# Side-chain preferences of an antibody Fv against a putative endonuclease

The surface covered by this antibody Fv spanned several strands, their adjoining loops and a neighbouring helix, mixing aromatic and charged side chains. It belonged to a putative endonuclease from Gammaproteobacteria, related to Holliday junction resolvase.

Target sequence: MDGFQFEAFLVEIFQTIGYEVKETKNTADQGADLFVSRFGKNMVIQAKNYSGSVGNAAVQQAISAKAFYGCDEAMVVTNSYYTKSAKELAGTSGVWLIDREGLQSYLDDYNQKLIEVF

Starting Fv: VH: QVQLVQSGAEVKKPGASVKVSCKAFGYTLTRAYIHWVRQAPGQGLEWVGWINSVNGQTNYAQKFQGRVTMTRDTSISTAYMELSRLRSDDTAVYYCARSEFPGSPFDIWGQGTMVTVSS VL: DIQMTQSPSSVSASVGDRVTIACRASESISNDLNWYQQRPGKAPQLLIYAASSLHSGVPSRFSGSGSGTDFTLTINSLQPEDFATYYCQQDYNDPITFGGGTKLEIK

Predicted structure:
């Protein structure tokens, strides 16, 4: 799964579980991959589809994107895991870190929504 | 349809502890804040604290600090609030409620759990 | 801590009336104010978030306005099911705080 496929996957998940979603264009714009909103709050998201651990650079990009776009929150989402230093920086900066288990939780909610019947 | 279902009513003596459960249906309890709010008979709403269901981080109102412990078990989609060293003015209905983001509203509430503290 | 002051503490009104409930924050909370309805014996339910946005499924006779420190909930053409207690709540900063409530009674 390449980076565009991963972003499309996240868009489908977030839309299905109830968020308003806006993708950025395929050209990099100040480190934002997508925006989600609900209840009048917005969040900029960095999507990292890596085979290895995600480091400080991803967190720094999320911080910068939040400031540039004036978002309420920032998040990094990966199918992998974060380094200790990335977790420390996210903790002090308030950036949400979603690792493989967190991503599975979003997927579980997505799947539950698909079987919603009535 | 997302729903929060709480454990049943409790009657406790002063000095005891109570642990109230809040089970989520229709989503997994791994990506939201669960807040606990209490309401003494005939009184208003009082915030007790929250737990971040993703990482287990908590924040408690100062008056409960040292007496309250909030936990979660994501494998059964359940959050818990334990209040220790109970006294008569802890008698209240205890609600759990969900918020999706920091600074977002409580969009889903449990039905409430009455905790009565009397000798 | 941000204190939330509601007024009035109770109001008597008739079906079809227009009712206005005020909420004041002790410091600016921007538009981070929510309104809840609590019917007797029931849990609170979200009515309005972000000061003025109507939650899904809430009748259009409910509206909210304000920003900063002064907020208003308005119920147009009061219905029998609207007799309940109403709470404002700020979610700007922890600790989360509620107003004291406004009990709306049938006249």

Every structure was modelled, and every binding outcome was predicted from those models rather than measured. Binder residues are labelled heavy or light and numbered sequentially along each chain. Each design was made from the current lead and compared with it.

## 1. Heavy D107L and light Y49V

After heavy D107L and light Y49V, the interface was predicted to be less stable. Both original residues had rested against target F39, and the variant could not be placed reliably. Loss of aromatic packing may have contributed, although neither swap was tested alone. The starting Fv remained the lead.

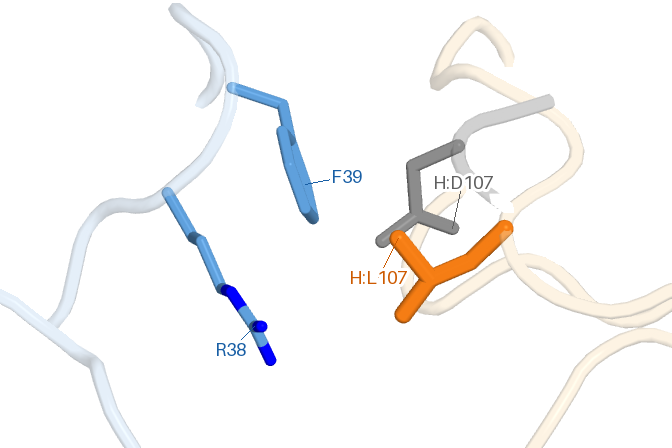
Heavy D107L beside target R38 and F39, with the old side chain gray, the new one orange and target residues blue. Only one of the repeated predictions is pictured each time, with dashes for its possible hydrogen bonds; only those that persist from model to model count as bonds in the text.

## 2. Heavy P102Y

When heavy P102Y was introduced, the modelled complex was far tighter, and this design became the lead. The CDR-H3 proline had lain against target E73 and W96, whereas tyrosine hydrogen-bonded to E73 through its backbone. Heavy Y33 also gained a bond to E73, while heavy T28 and T30 lost bonds to target S105. Proline lacks an amide hydrogen, so the benefit plausibly came from freeing the backbone more than from adding a ring.

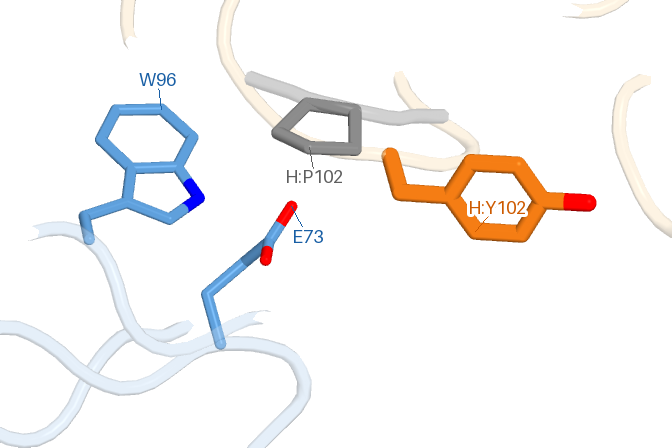
Heavy P102Y beside target E73 and W96.

## 3. Heavy G103W and P105W

With heavy G103W and P105W, the Fv was expected to bind far less tightly, and neither swap was kept. Glycine had grazed target K41 and proline had leaned on target F39. No dependable arrangement emerged for the variant, perhaps because two indole rings crowded CDR-H3.

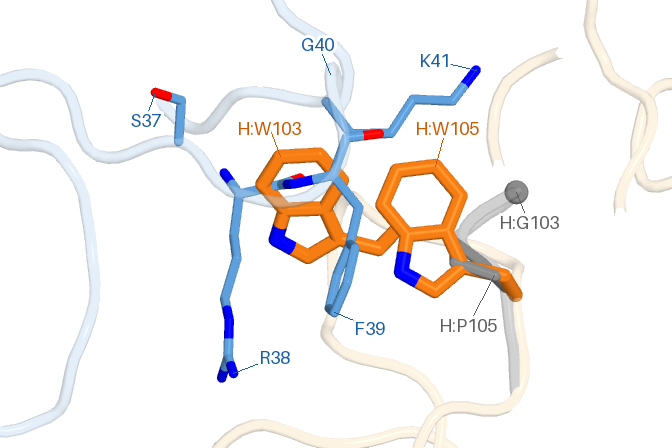
Heavy G103W and P105W, overlaid on the earlier design's pose, beside target S37 to K41.

## 4. Heavy S104L

Heavy S104L was a large predicted regression from the current lead and was dropped. Serine had only brushed target R38, F39 and K41, yet leucine left the binding mode uncertain. The position may have lacked room for a larger, nonpolar group.

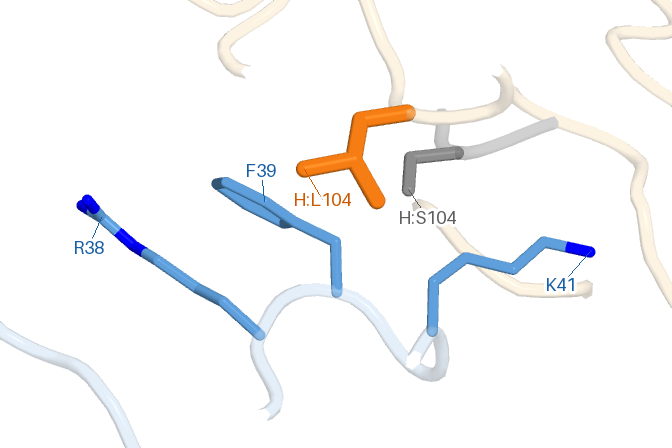
Heavy S104L near target R38, F39 and K41.

## 5. Heavy V54L

Heavy V54L was computed to be roughly neutral for binding, so valine stayed. Both side chains met target W96 from CDR-H2, suggesting that either aliphatic shape suited the indole. Heavy T28 lost hydrogen bonds to target S105 and D109 without an evident net cost.

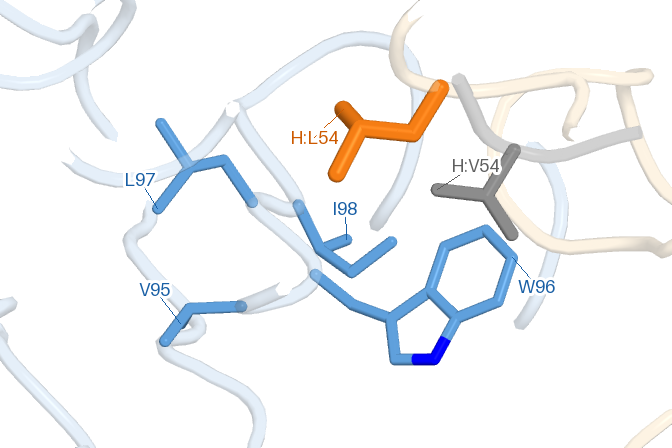
Heavy V54L beside target V95 to I98.

## 6. Heavy Y27K

The predicted effect of heavy Y27K on binding was favorable, and the swap joined heavy Y102 in the lead. Tyrosine had scarcely reached target D109 from CDR-H1, whereas lysine settled against it. Positive charge plausibly suited this acidic helix residue, although no salt bridge joined them. Elsewhere, heavy R31 gained a salt bridge to target E73 and heavy T30 met target Y106, while heavy T28 lost its hydrogen bonds to the helix.

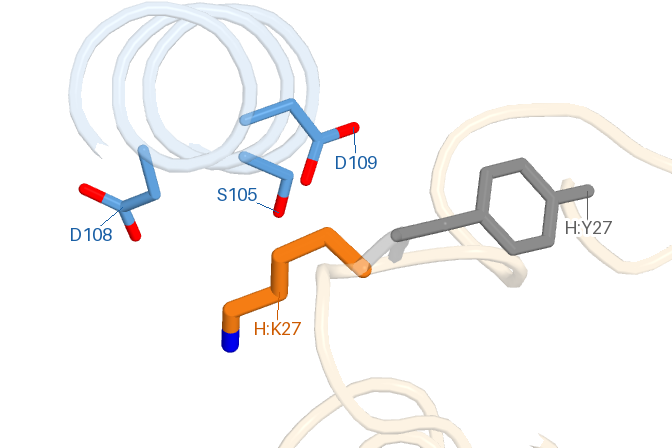
Heavy Y27K near target S105, D108 and D109.

## 7. Heavy N52P

After heavy N52P, the modelled interface was far less stable, and asparagine was retained. It had packed against target W96, whereas proline held no persistent contact. Heavy Q57 also lost its hydrogen bond to the backbone of target G91, suggesting that proline had distorted CDR-H2.

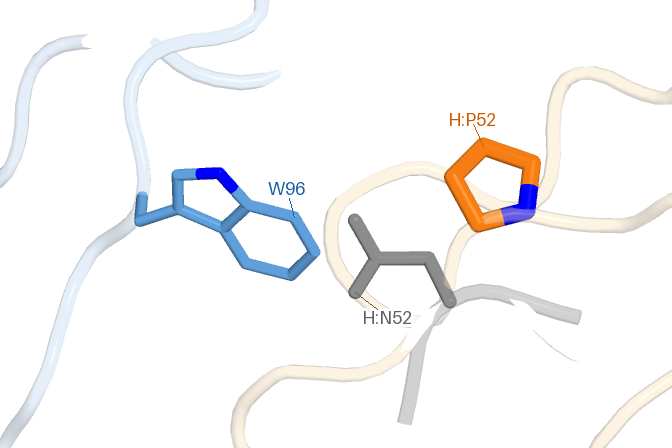
Heavy N52P beside target W96.

## 8. Heavy E100M

When heavy E100M was introduced, the complex was predicted to be far weaker, and the lead stood. Glutamate had formed a hydrogen bond with target Y19 and a salt bridge with target R38. Methionine touched both, along with target F39, but nonpolar contact apparently could not replace those bonds. Heavy R31 also lost its bridge to target E73.

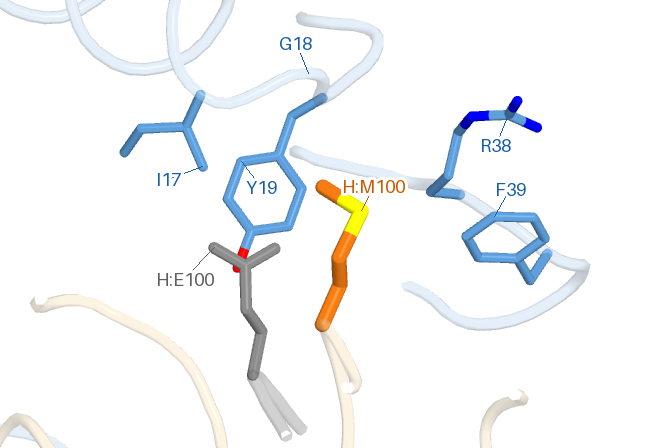
Heavy E100M among target Y19, R38 and F39.

## 9. Heavy E100D

With heavy E100D, the Fv was expected to bind less tightly, so glutamate stayed. Aspartate preserved the bonds to target Y19 and R38, consistent with a milder penalty than methionine's. Its shorter reach may have shifted neighbouring contacts: heavy T30 left target S105 and Y106, and heavy R31 lost its bond to target Y19 while gaining a salt bridge to target D109.

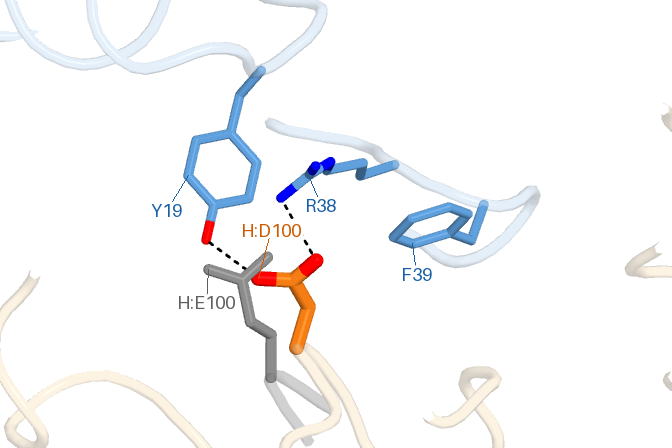
Heavy E100D among target Y19, R38 and F39.

## 10. Heavy F101H

Heavy F101H marked a steep computed decline from the current lead and was discarded. Phenylalanine had nestled among target Y19, R38, K41, N42, M43 and E73. The histidine variant found no convincing placement, possibly because a smaller, more polar ring filled this pocket poorly.

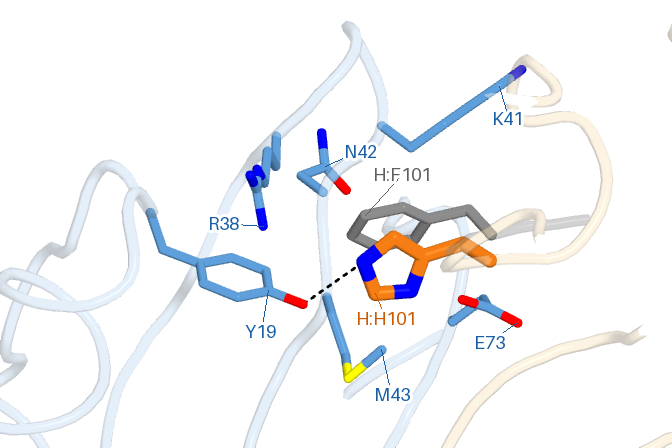
Heavy F101H among target Y19, R38, K41, N42, M43 and E73.

## 11. Heavy K27H and Y102K

Heavy K27H and Y102K were together predicted to be favorable for binding, and both entered the lead. Histidine kept the contact with target D109, added a hydrogen bond to it, and reached target I17 and Y106. Heavy K102 made the same backbone bond to target E73 as tyrosine had. The new contacts suggested a good fit for the compact, polar imidazole, but the two contributions could not be separated.

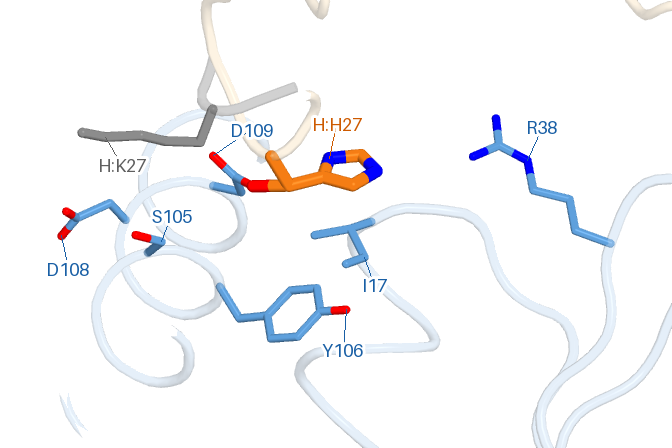
Heavy K27H near target I17, Y106 and D109.

## 12. Heavy F101V

The modelled effect of heavy F101V on binding was strongly detrimental, and phenylalanine remained. Valine still touched target K41 and E73 but no longer reached Y19, R38 or M43. Hydrophobicity alone therefore seemed insufficient without the ring's breadth.

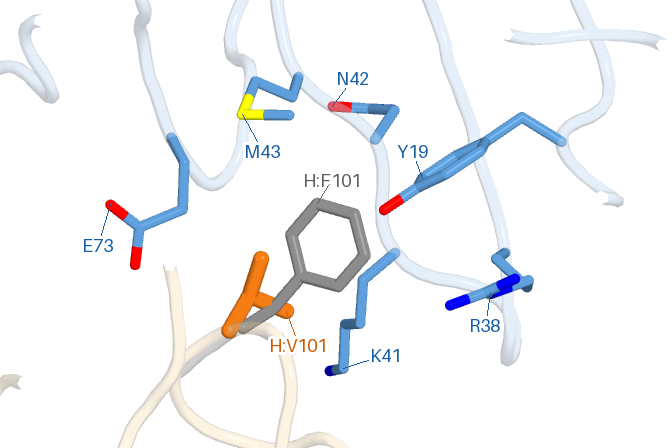
Heavy F101V among target Y19, R38, K41, M43 and E73.

## 13. Heavy R31L and F101Y

After heavy R31L and F101Y, the interface was computed to be far less stable, and both were set aside. Leucine kept arginine's packing against target M43, M75 and W96, but lost the I98 contact, the Y19 hydrogen bond and the E73 salt bridge. Tyrosine, despite adding only a hydroxyl, lost phenylalanine's contacts with target Y19 and R38. Either swap could have caused the decline.

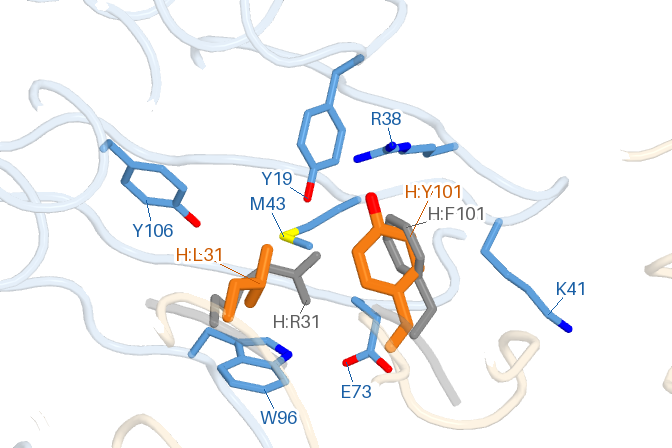
Heavy R31L and F101Y near target Y19, R38, M43, E73 and W96.

## 14. Heavy A32W and P105I

When heavy A32W and P105I were introduced, the predicted complex was far weaker, leaving the lead unchanged. Tryptophan, like alanine, only skimmed the target, and isoleucine kept proline's contact with target F39, so the local contacts explained little. Added bulk may have acted indirectly, since heavy F101 parted from target Y19 and heavy T30 from target Y106.

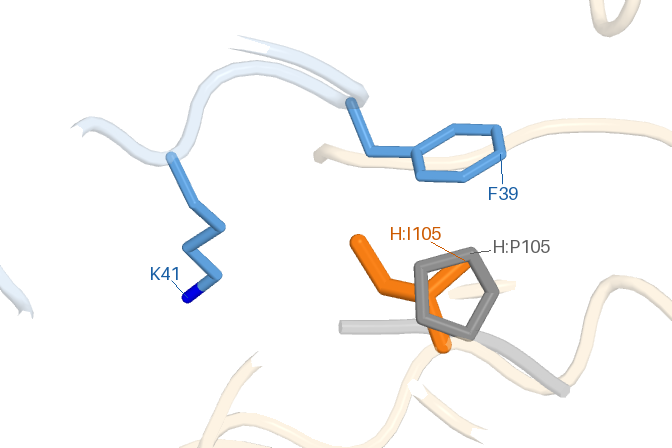
Heavy P105I beside target F39 and K41.

## 15. Heavy R31Y and F101N

With heavy R31Y and F101N, the Fv was expected to bind far less tightly, and neither was adopted. The swaps removed both the charge paired with target E73 and the ring lying against target Y19, R38 and M43. Either loss could have mattered, but the variant's placement was too uncertain to assign new contacts.

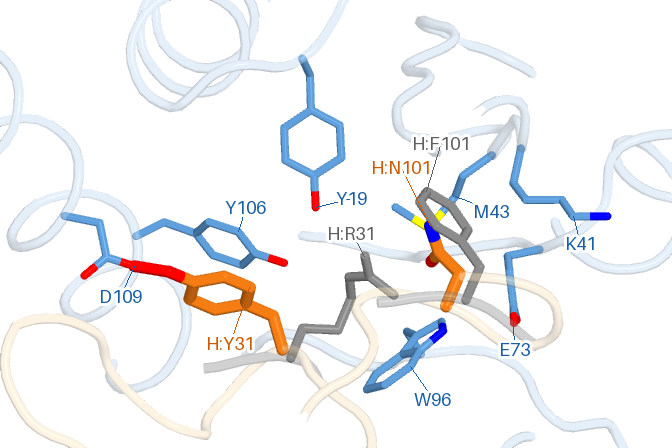
Heavy R31Y and F101N near target Y19, M43, E73 and W96.

## 16. Heavy H27Y

Heavy H27Y was a predicted regression from the current lead, so histidine was kept. The restored tyrosine made only glancing contact with target D109, losing the hydrogen bond and the packing against target I17 and Y106. This single swap supported histidine over tyrosine, perhaps because the smaller ring fitted closer to the helix.

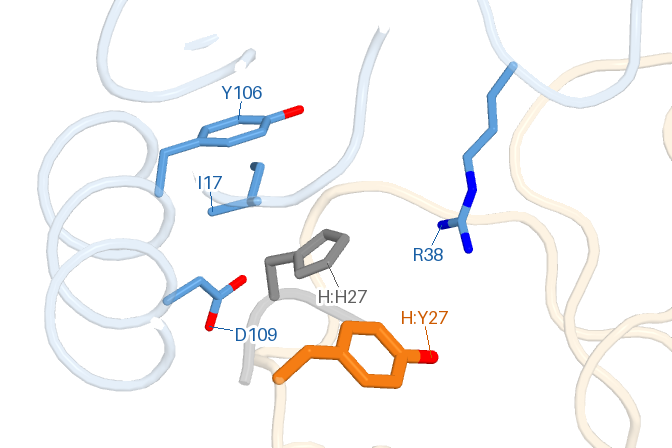
Heavy H27Y near target I17, R38, Y106 and D109.

## 17. Heavy T30S and light D32K

Heavy T30S and light D32K were together computed to be unfavorable for binding and were not retained. Serine lost threonine's contact with target G102, kept S105 and Y106, and gained a hydrogen bond to D109. The light-chain swap replaced a salt bridge to target K41 with neighbouring positive charges. Repulsion was a plausible cause, though it was not isolated.

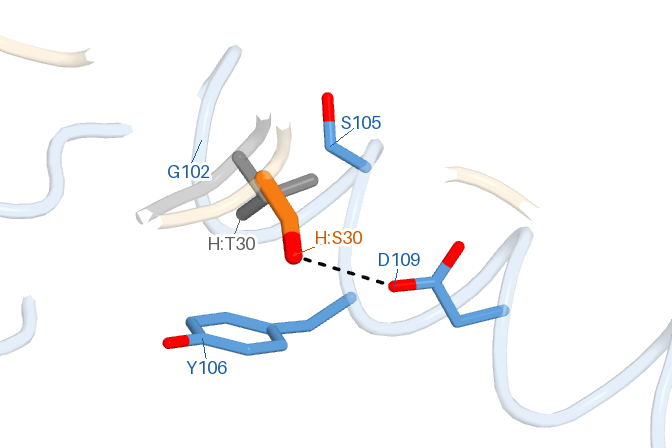
Heavy T30S near target G102, S105, Y106 and D109.

## The resulting interface

Design 11 was the best overall. It differed from the start by heavy Y27H and P102K and was predicted to bind far more tightly, with a confidently modelled interface.

Final Fv: VH: QVQLVQSGAEVKKPGASVKVSCKAFGHTLTRAYIHWVRQAPGQGLEWVGWINSVNGQTNYAQKFQGRVTMTRDTSISTAYMELSRLRSDDTAVYYCARSEFKGSPFDIWGQGTMVTVSS VL: DIQMTQSPSSVSASVGDRVTIACRASESISNDLNWYQQRPGKAPQLLIYAASSLHSGVPSRFSGSGSGTDFTLTINSLQPEDFATYYCQQDYNDPITFGGGTKLEIK

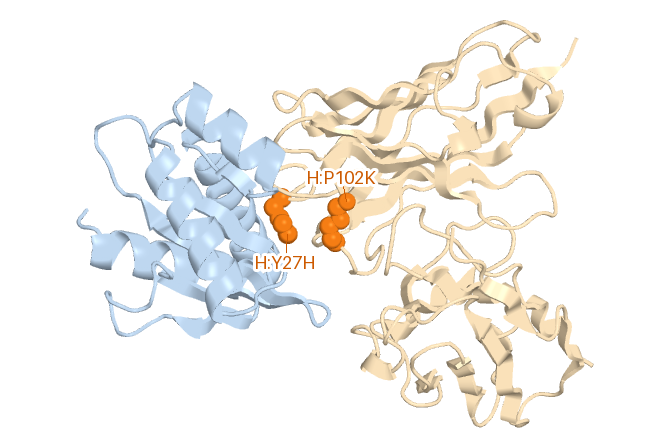
The final complex, with the target pale blue, the binder pale orange and side chains differing from the start as orange spheres.

At the centre, the predictions favored phenylalanine at heavy 101, among target Y19, R38 and M43, and an acid with glutamate's reach at heavy 100. Heavy 102 appeared to need a backbone able to bond to target E73, which both tyrosine and lysine supplied. Histidine was preferred at heavy 27, facing target D109. Against target W96, heavy 52 did better as asparagine than proline, while heavy 54 accepted valine or leucine.

Paired swaps gave less direct support for arginine at heavy 31 opposite target E73, an acid at light 32 opposite target K41, and heavy P105, heavy D107 and light Y49 around target F39. The predictions disfavored proline at heavy 52 or 102, added bulk across heavy 103 to 105, and every design that replaced heavy E100 or F101.